The target is the Replication protein A 32 kDa subunit from Eutheria, possibly a single domain of it.

Target sequence: GPGSANGLTVAQNQVLNLIKACPRPEGLNFQDLKNQLKHMSVSSIKQAVDFLSNEGHIYSTVDDDHFKSTDAE

Starting nanobody, numbered sequentially rather than by an antibody scheme: QVQLVESGGGSVQPGESLRLSCQASGRIDRIEVMAWYRQAPGKQRELVARILSGGATKYGDSAWGRFTISRDNTRNTVYLQMTSLNVEDTAVYYCNGKVLYRDGRPRLEDYWGRGTQVTVSS

In silico complex, binder last:
Amino acid sequence: GPGSANGLTVAQNQVLNLIKACPRPEGLNFQDLKNQLKHMSVSSIKQAVDFLSNEGHIYSTVDDDHFKSTDAE
Amino acid sequence: QVQLVESGGGSVQPGESLRLSCQASGRIDRIEVMAWYRQAPGKQRELVARILSGGATKYGDSAWGRFTISRDNTRNTVYLQMTSLNVEDTAVYYCNGKVLYRDGRPRLEDYWGRGTQVTVSS
Repeated sequence: GPGSANGLTVAQNQVLNLIKACPRPEGLNFQDLKNQLKHMSVSSIKQAVDFLSNEGHIYSTVDDDHFKSTDAE
Repeated sequence: QVQLVESGGGSVQPGESLRLSCQASGRIDRIEVMAWYRQAPGKQRELVARILSGGATKYGDSAWGRFTISRDNTRNTVYLQMTSLNVEDTAVYYCNGKVLYRDGRPRLEDYWGRGTQVTVSS
């Protein structure tokens, strides 16, 4: 499908990149995603998060609304 | 809790191929990331390739399009197909796995194999 070389759409990469960039120990929360991705609907952000989690790009941390990248160390 | 065991290393001549394997065992629900790293004498350990549970890959500069990572999630096994090997590929190759645990604070735990030697010489 359309997207980057890593098999992700532009929207999915935007979500992943924000999660990777967050320096906080608990990761980036869903409200942060909504605030930073105002061009995306809430449902589109949720779909991207669900896909990234199912594919192993991210995982939930302190609760279901905080995320970190599996590549972050 | 988790053991990673590499195999397939050895001595080859330049231009030849090798296939490395790494099998994970222990109490494993899902390994989020499986990877190959390498370390040549006097050098820092570097990423060769990693593959996510969903199949997405990333390659380090050292792979130069010559290496292919793949995984079999049902056997918890990762492979590295190495082609067009040259002397600069001589190194110990290490398997790495990141396992997510949720029996407390969610965390990714790193596990490392003992490594397998690859030697390329004429």

All structures and outcomes here were computed, and none was measured experimentally.

## Candidate 1

The mutations were R30N, R50P, L108F and D110R. In the starting template, R30 hydrogen-bonded to the backbone of target S53, R50 formed a salt bridge with target D71, L108 lay against target Y59 and T70, and D110 had no stable partner. Together, the changes decreased predicted affinity. The binder shifted pose, with N30 and R110 unengaged, P50 against target V62, and F108 keeping only Y59. Losing the arginines' polar anchors probably contributed.

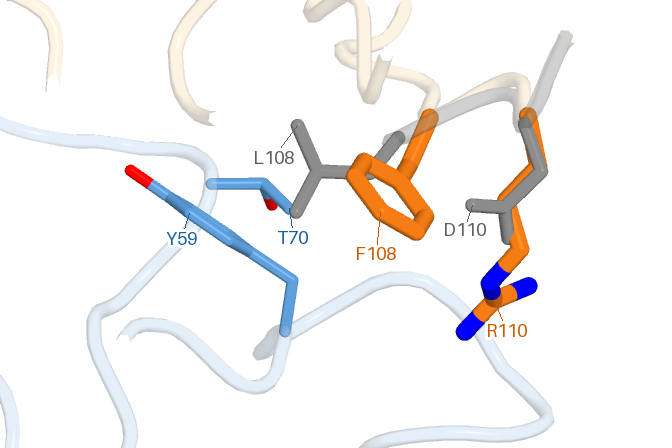
L108F and D110R with target Y59 and T70, the old binder overlaid on the new pose (old side chains gray, new orange, target blue). Each close-up shows one of several predicted models, with close polar atoms joined by dashes; the description keeps to bonds found in a majority of the models.

## Candidate 2

This candidate carried E32V in CDR1 and L52F, S53L and T57I in CDR2. E32 had touched target T70 and L52 target G56 and H57, while binder S53 and T57 made little or no contact. Its modelled affinity came out ahead, and it became the template. V32 now covered target G56 and T70, F52 met H57 and D71, and L53 and I57 stayed peripheral. R30's hydrogen bond moved to target N54. Nonpolar packing, and one less acid near an acidic surface, may explain the gain.

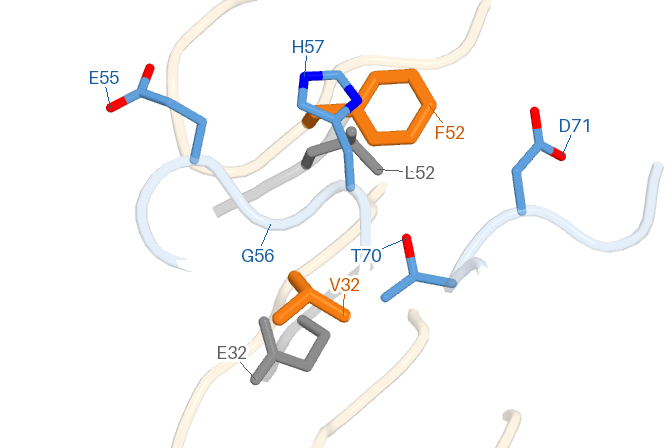
L52F and E32V with target G56, H57, T70 and D71.

## Candidate 3

Next came V33A, F52M, K58S and L108V. F52 had rested on target H57 and D71, and L108 on Y59 and T70; V33 and K58 only grazed the target. According to the prediction, the binder became worse at holding on. V108 kept its partners, but A33 and S58 lost touch, and neither M52 nor R50 packed against target D71. The smaller side chains apparently left that area underfilled.

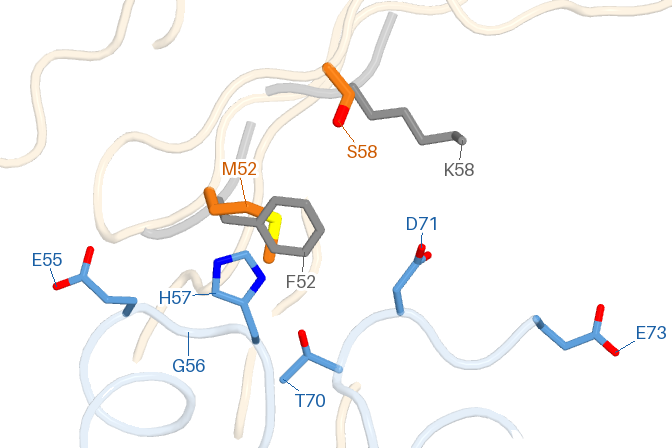
F52M and K58S with target H57, D71 and E73.

## Candidate 4

L53V, G54V, A56P and K58L all lay in CDR2. Binder G54 had made a backbone-to-backbone hydrogen bond with target E55, while the others touched lightly. The changes sharply decreased predicted affinity, and no reliable pose emerged. Glycine allows backbone angles that valine resists, and proline restricts them further, so the loop may have been distorted.

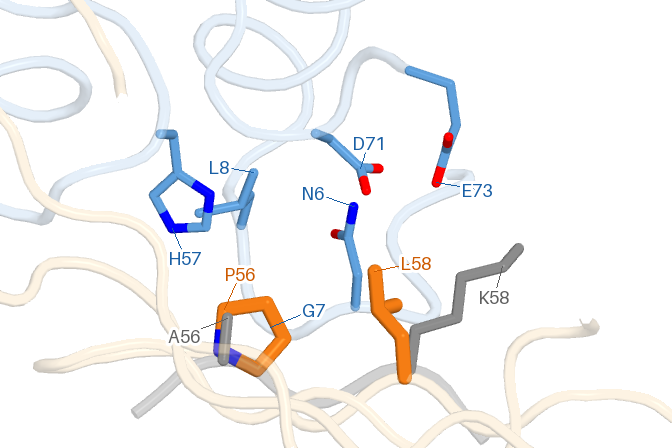
A56P and K58L with target N6, H57, D71 and E73.

## Candidate 5

F52S, L100T and L108I replaced the ring on target H57 and D71 and the CDR3 leucines on target Y59. Computed affinity fell behind the template's. In an altered pose, T100 and I108 kept the leucines' partners, while S52 hydrogen-bonded to the backbone of target N54. That bond seemingly could not replace the ring's broad packing.

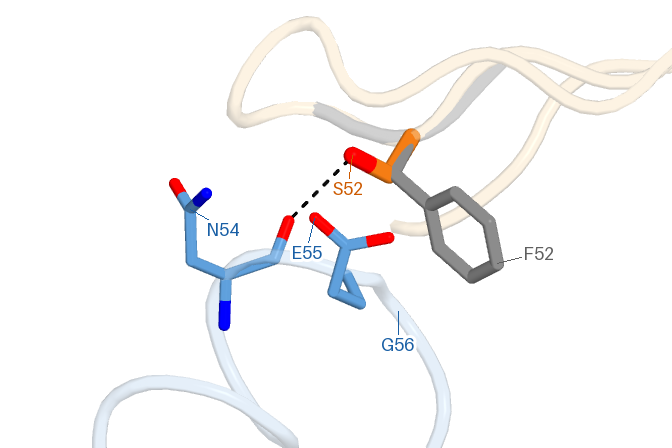
F52S with target N54, E55 and G56, the old binder overlaid on the new pose.

## Candidate 6

This candidate combined F52L, A56Y and I57T. F52 had covered target H57 and D71, and A56 and I57 had brushed target N6. The binder was predicted to hold the target much less well. Y56 settled against target N6 and H57, but T57 lost contact, L52 and R50 no longer packed on D71, and V32 left G56. Thinner packing around position 52 plausibly outweighed the new contact.

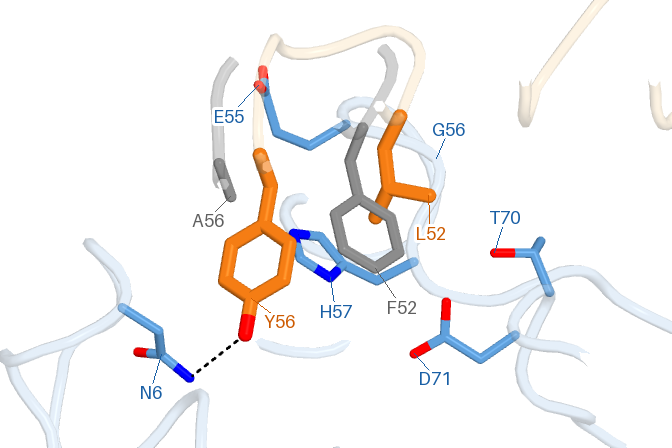
F52L and A56Y with target N6, H57 and D71.

## Candidate 7

The mutations were R30F, A56S and I57L. R30 had bonded to the backbone of target N54, whereas A56 and I57 sat loosely by target N6. Expected affinity decreased. S56 touched target N6 and hydrogen-bonded to H57, L57 stayed peripheral, and K58 gained a salt bridge with target D71. F30, however, found no partner. Phenylalanine cannot donate arginine's hydrogen bond, a loss that may have outweighed those gains.

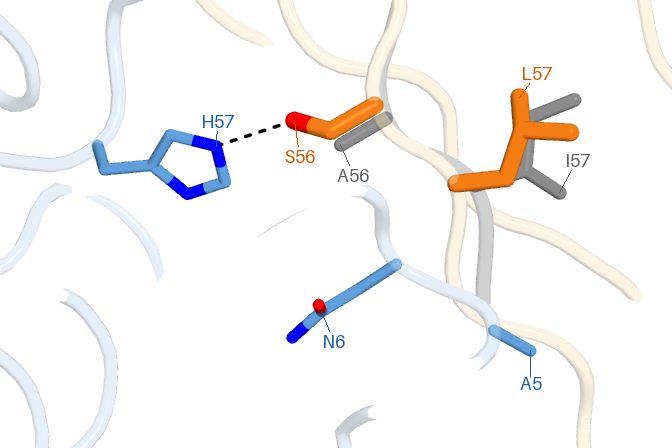
A56S and I57L with target A5, N6 and H57.

## Candidate 8

V32F, F52P, K58N and L108F altered all three loops. V32 had contacted target G56 and T70, F52 H57 and D71, and L108 Y59 and T70, with K58 skimming E73. The variant's modelled affinity came out far behind, without a trustworthy pose. Crowding at 32 and the loss of the ring at 52 are possible causes.

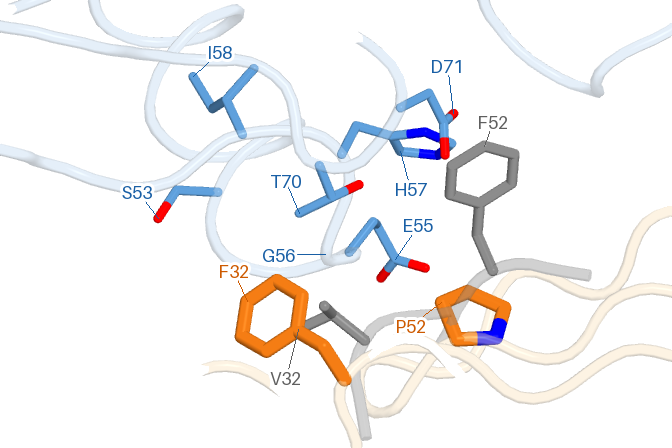
V32F and F52P with target G56, H57, T70 and D71.

## Candidate 9

V32I, F52M and K58S changed the residues facing target G56 and T70, H57 and D71, and, more distantly, E73. The prediction made the binder far worse at holding the target, with no dependable placement. Candidate 3 had kept a pose with F52M and K58S, which suggests little spare room at 32, although its other mutations differed.

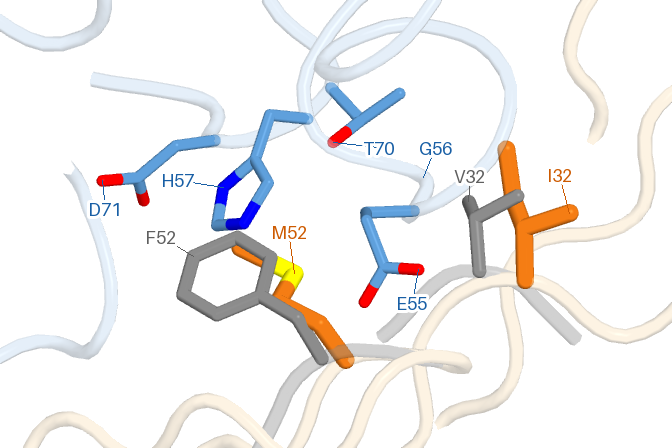
F52M and V32I with target G56, H57, T70 and D71.

## Candidate 10

R50G, L100R and L108S replaced the salt-bridge partner of target D71 and the leucines on target Y59. Predicted affinity dropped steeply, and the pose was unresolved. Charge pairing and hydrophobic cover were removed together, so either loss could be responsible.

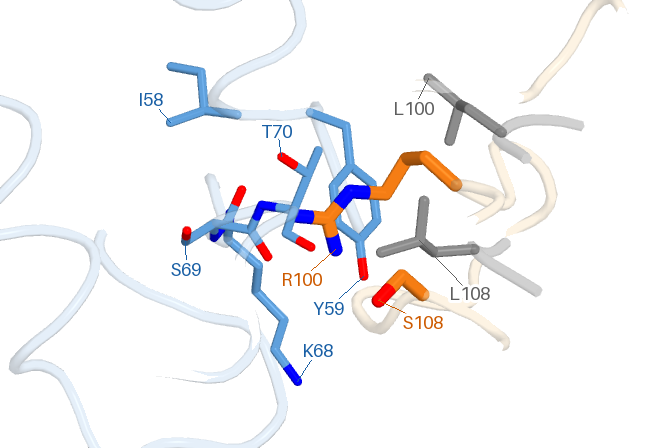
L100R and L108S with target Y59, S69 and T70, the variant overlaid on the earlier pose.

## Candidate 11

Here the mutations were F52L, L53P, G54I and L100F. F52 had met target H57 and D71, L53 had skimmed N54 through G56, G54 had bonded to E55, and L100 had lain on Y59. Computed affinity trailed the template's by a wide margin, with no convincing pose. As in candidate 4, proline and a branched replacement for glycine may have strained CDR2.

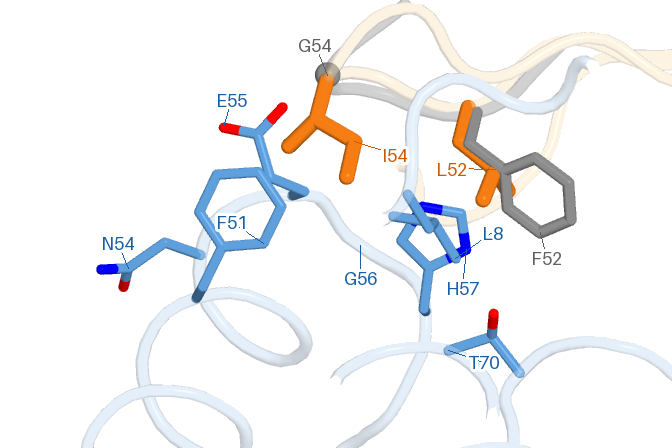
F52L and G54I with target E55, G56 and H57, the variant overlaid on the earlier pose.

## Candidate 12

This candidate carried V33I, V99I and L100Y. V33 had grazed target G56 and T70, V99 had no lasting contact, and L100 lay on target Y59. The binder was predicted to hold the target better, and it became the template. I33 packed against target T70 and D71, I99 remained unengaged, and Y100 added a hydrogen bond to the backbone of target S60. R30 regained target S53, and R102 paired with target D64. Fuller packing and the added polar bonds may each have helped.

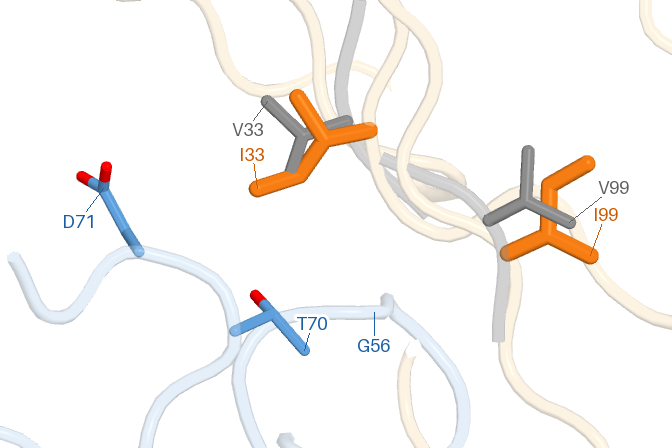
V33I and V99I with target G56, T70 and D71.

## Candidate 13

V32Y, R50S and L108N replaced residues on target G56 and T70, D71, and Y59 and T70, respectively. They greatly decreased expected affinity and left no credible pose. Tyrosine may have crowded position 32, while serine gave up the charge and asparagine the nonpolar surface.

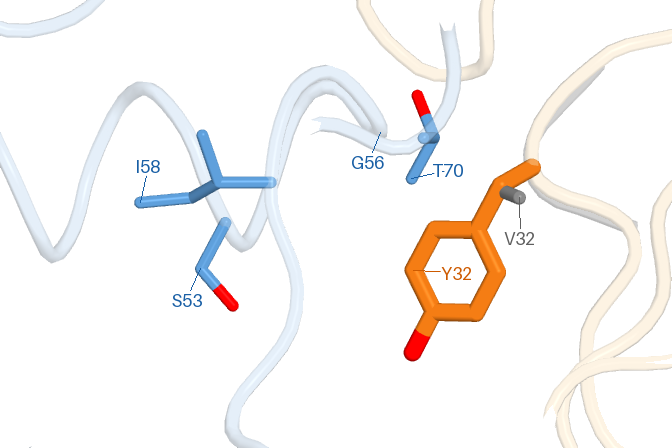
V32Y with target S53, G56, I58 and T70, the variant overlaid on the earlier pose.

## Candidate 14

The mutations were R50K, A56Y and L108V. R50 had packed against and salt-bridged target D71, A56 had brushed N6 and H57, and L108 had covered Y59 and T70. Modelled affinity came out about even, so the template stayed. K50 preserved the salt bridge and Y56 packed against target N6 and H57, but V108 lost T70. Gains and losses may have cancelled.

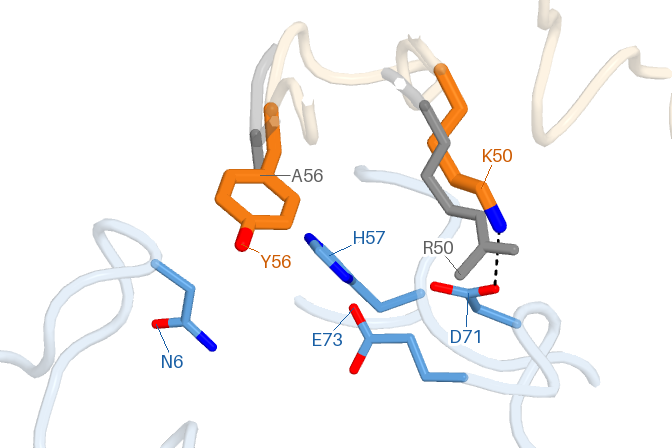
A56Y and R50K with target N6, H57 and D71.

## Candidate 15

This candidate combined I33V, G54F, Y100F and L108N. I33 had touched target T70 and D71, G54 and Y100 had bonded to the backbones of E55 and S60, and L108 had covered Y59 and T70. The binder's predicted hold became far weaker, and no pose was reliable. Bulk at 54 and polarity at 108 were again plausible culprits.

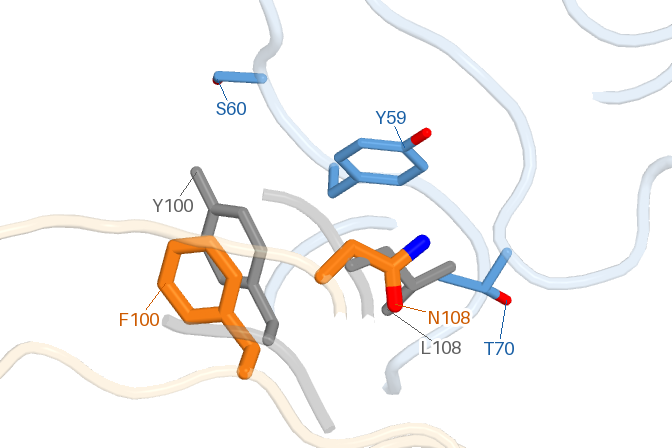
L108N and Y100F with target Y59, S60 and T70, the variant overlaid on the earlier pose.

## Candidate 16

V32P, L53I and K58M changed the valine on target G56 and T70 and residues lightly touching target N54 through G56 and D71. Computed affinity decreased sharply, with no well-defined pose. Proline may have bent CDR1, and methionine removed a positive charge near target D71.

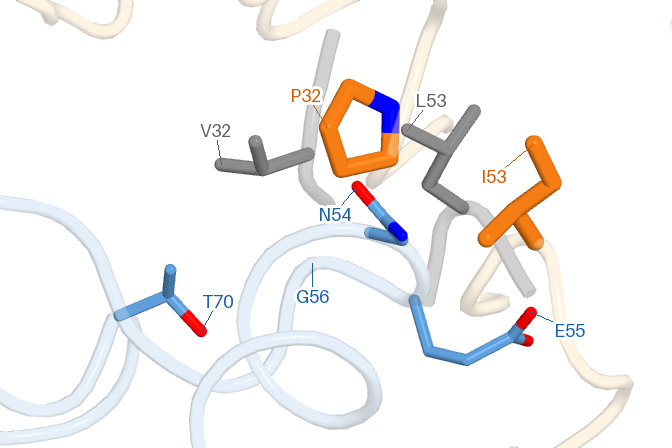
L53I and V32P with target N54, E55, G56 and T70.

## Candidate 17

The mutations were R50K, A56Y and Y100L. R50 had paired with target D71, A56 had skimmed N6 and H57, and Y100 had engaged Y59 and S60. Predicted affinity came out ahead, making this the template. K50 kept the salt bridge, while Y56 spread across target N6, G7, L8 and H57 and hydrogen-bonded to the N6 backbone. L100 kept only Y59, and R102 lost target D64. The tyrosine's wider footprint probably compensated. Candidate 14 shared R50K and A56Y, so their benefit seems to depend on having leucine at 100, 108 or both.

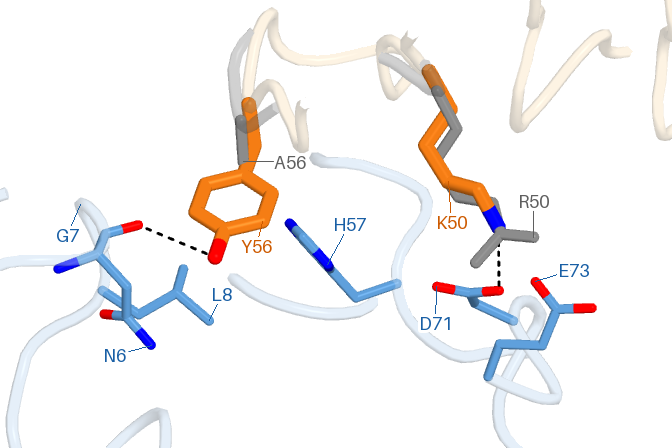
A56Y and R50K with target N6, G7, L8, H57 and D71.

## What the predictions favor

Candidate 17 was the best overall, with a confidently modelled interface and predicted binding far better than the start's. It carried E32V, V33I, R50K, L52F, S53L, A56Y, T57I and V99I.

Final sequence: QVQLVESGGGSVQPGESLRLSCQASGRIDRIVIMAWYRQAPGKQRELVAKIFLGGYIKYGDSAWGRFTISRDNTRNTVYLQMTSLNVEDTAVYYCNGKILYRDGRPRLEDYWGRGTQVTVSS

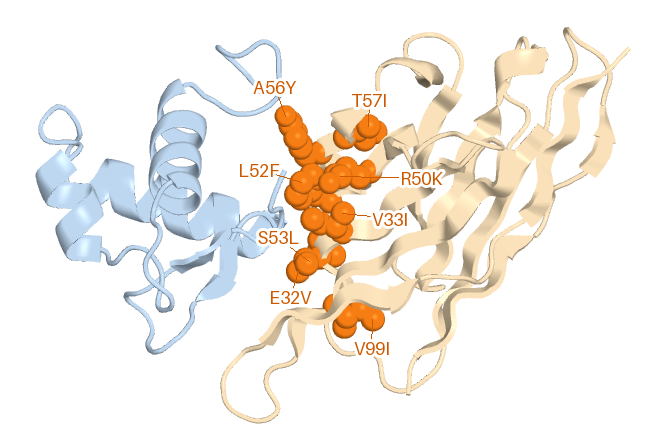
The final complex, with the target pale blue, the binder pale orange and side chains that differ from the start as orange spheres.

Because mutations always came in groups, individual preferences remain inferences. The predictions favored close nonpolar packing around target G56, H57, T70 and D71, supplied by binder V32, I33 and F52. Target D71 called for arginine or lysine at binder position 50, joined in the final design by K58. Target Y59 suited leucine or tyrosine at 100 and leucine at 108. Binder R30 and G54 supplied hydrogen bonds to the target backbone from S53 to E55, and Y56 extended the interface to target N6 through L8 when the surrounding residues suited it.

The changes to avoid were those seen only in candidates predicted to bind less well: replacing binder R30, V32, F52 or G54, removing the positive charge at 50 or 58, putting a polar residue at 108, and introducing proline into CDR1 or CDR2.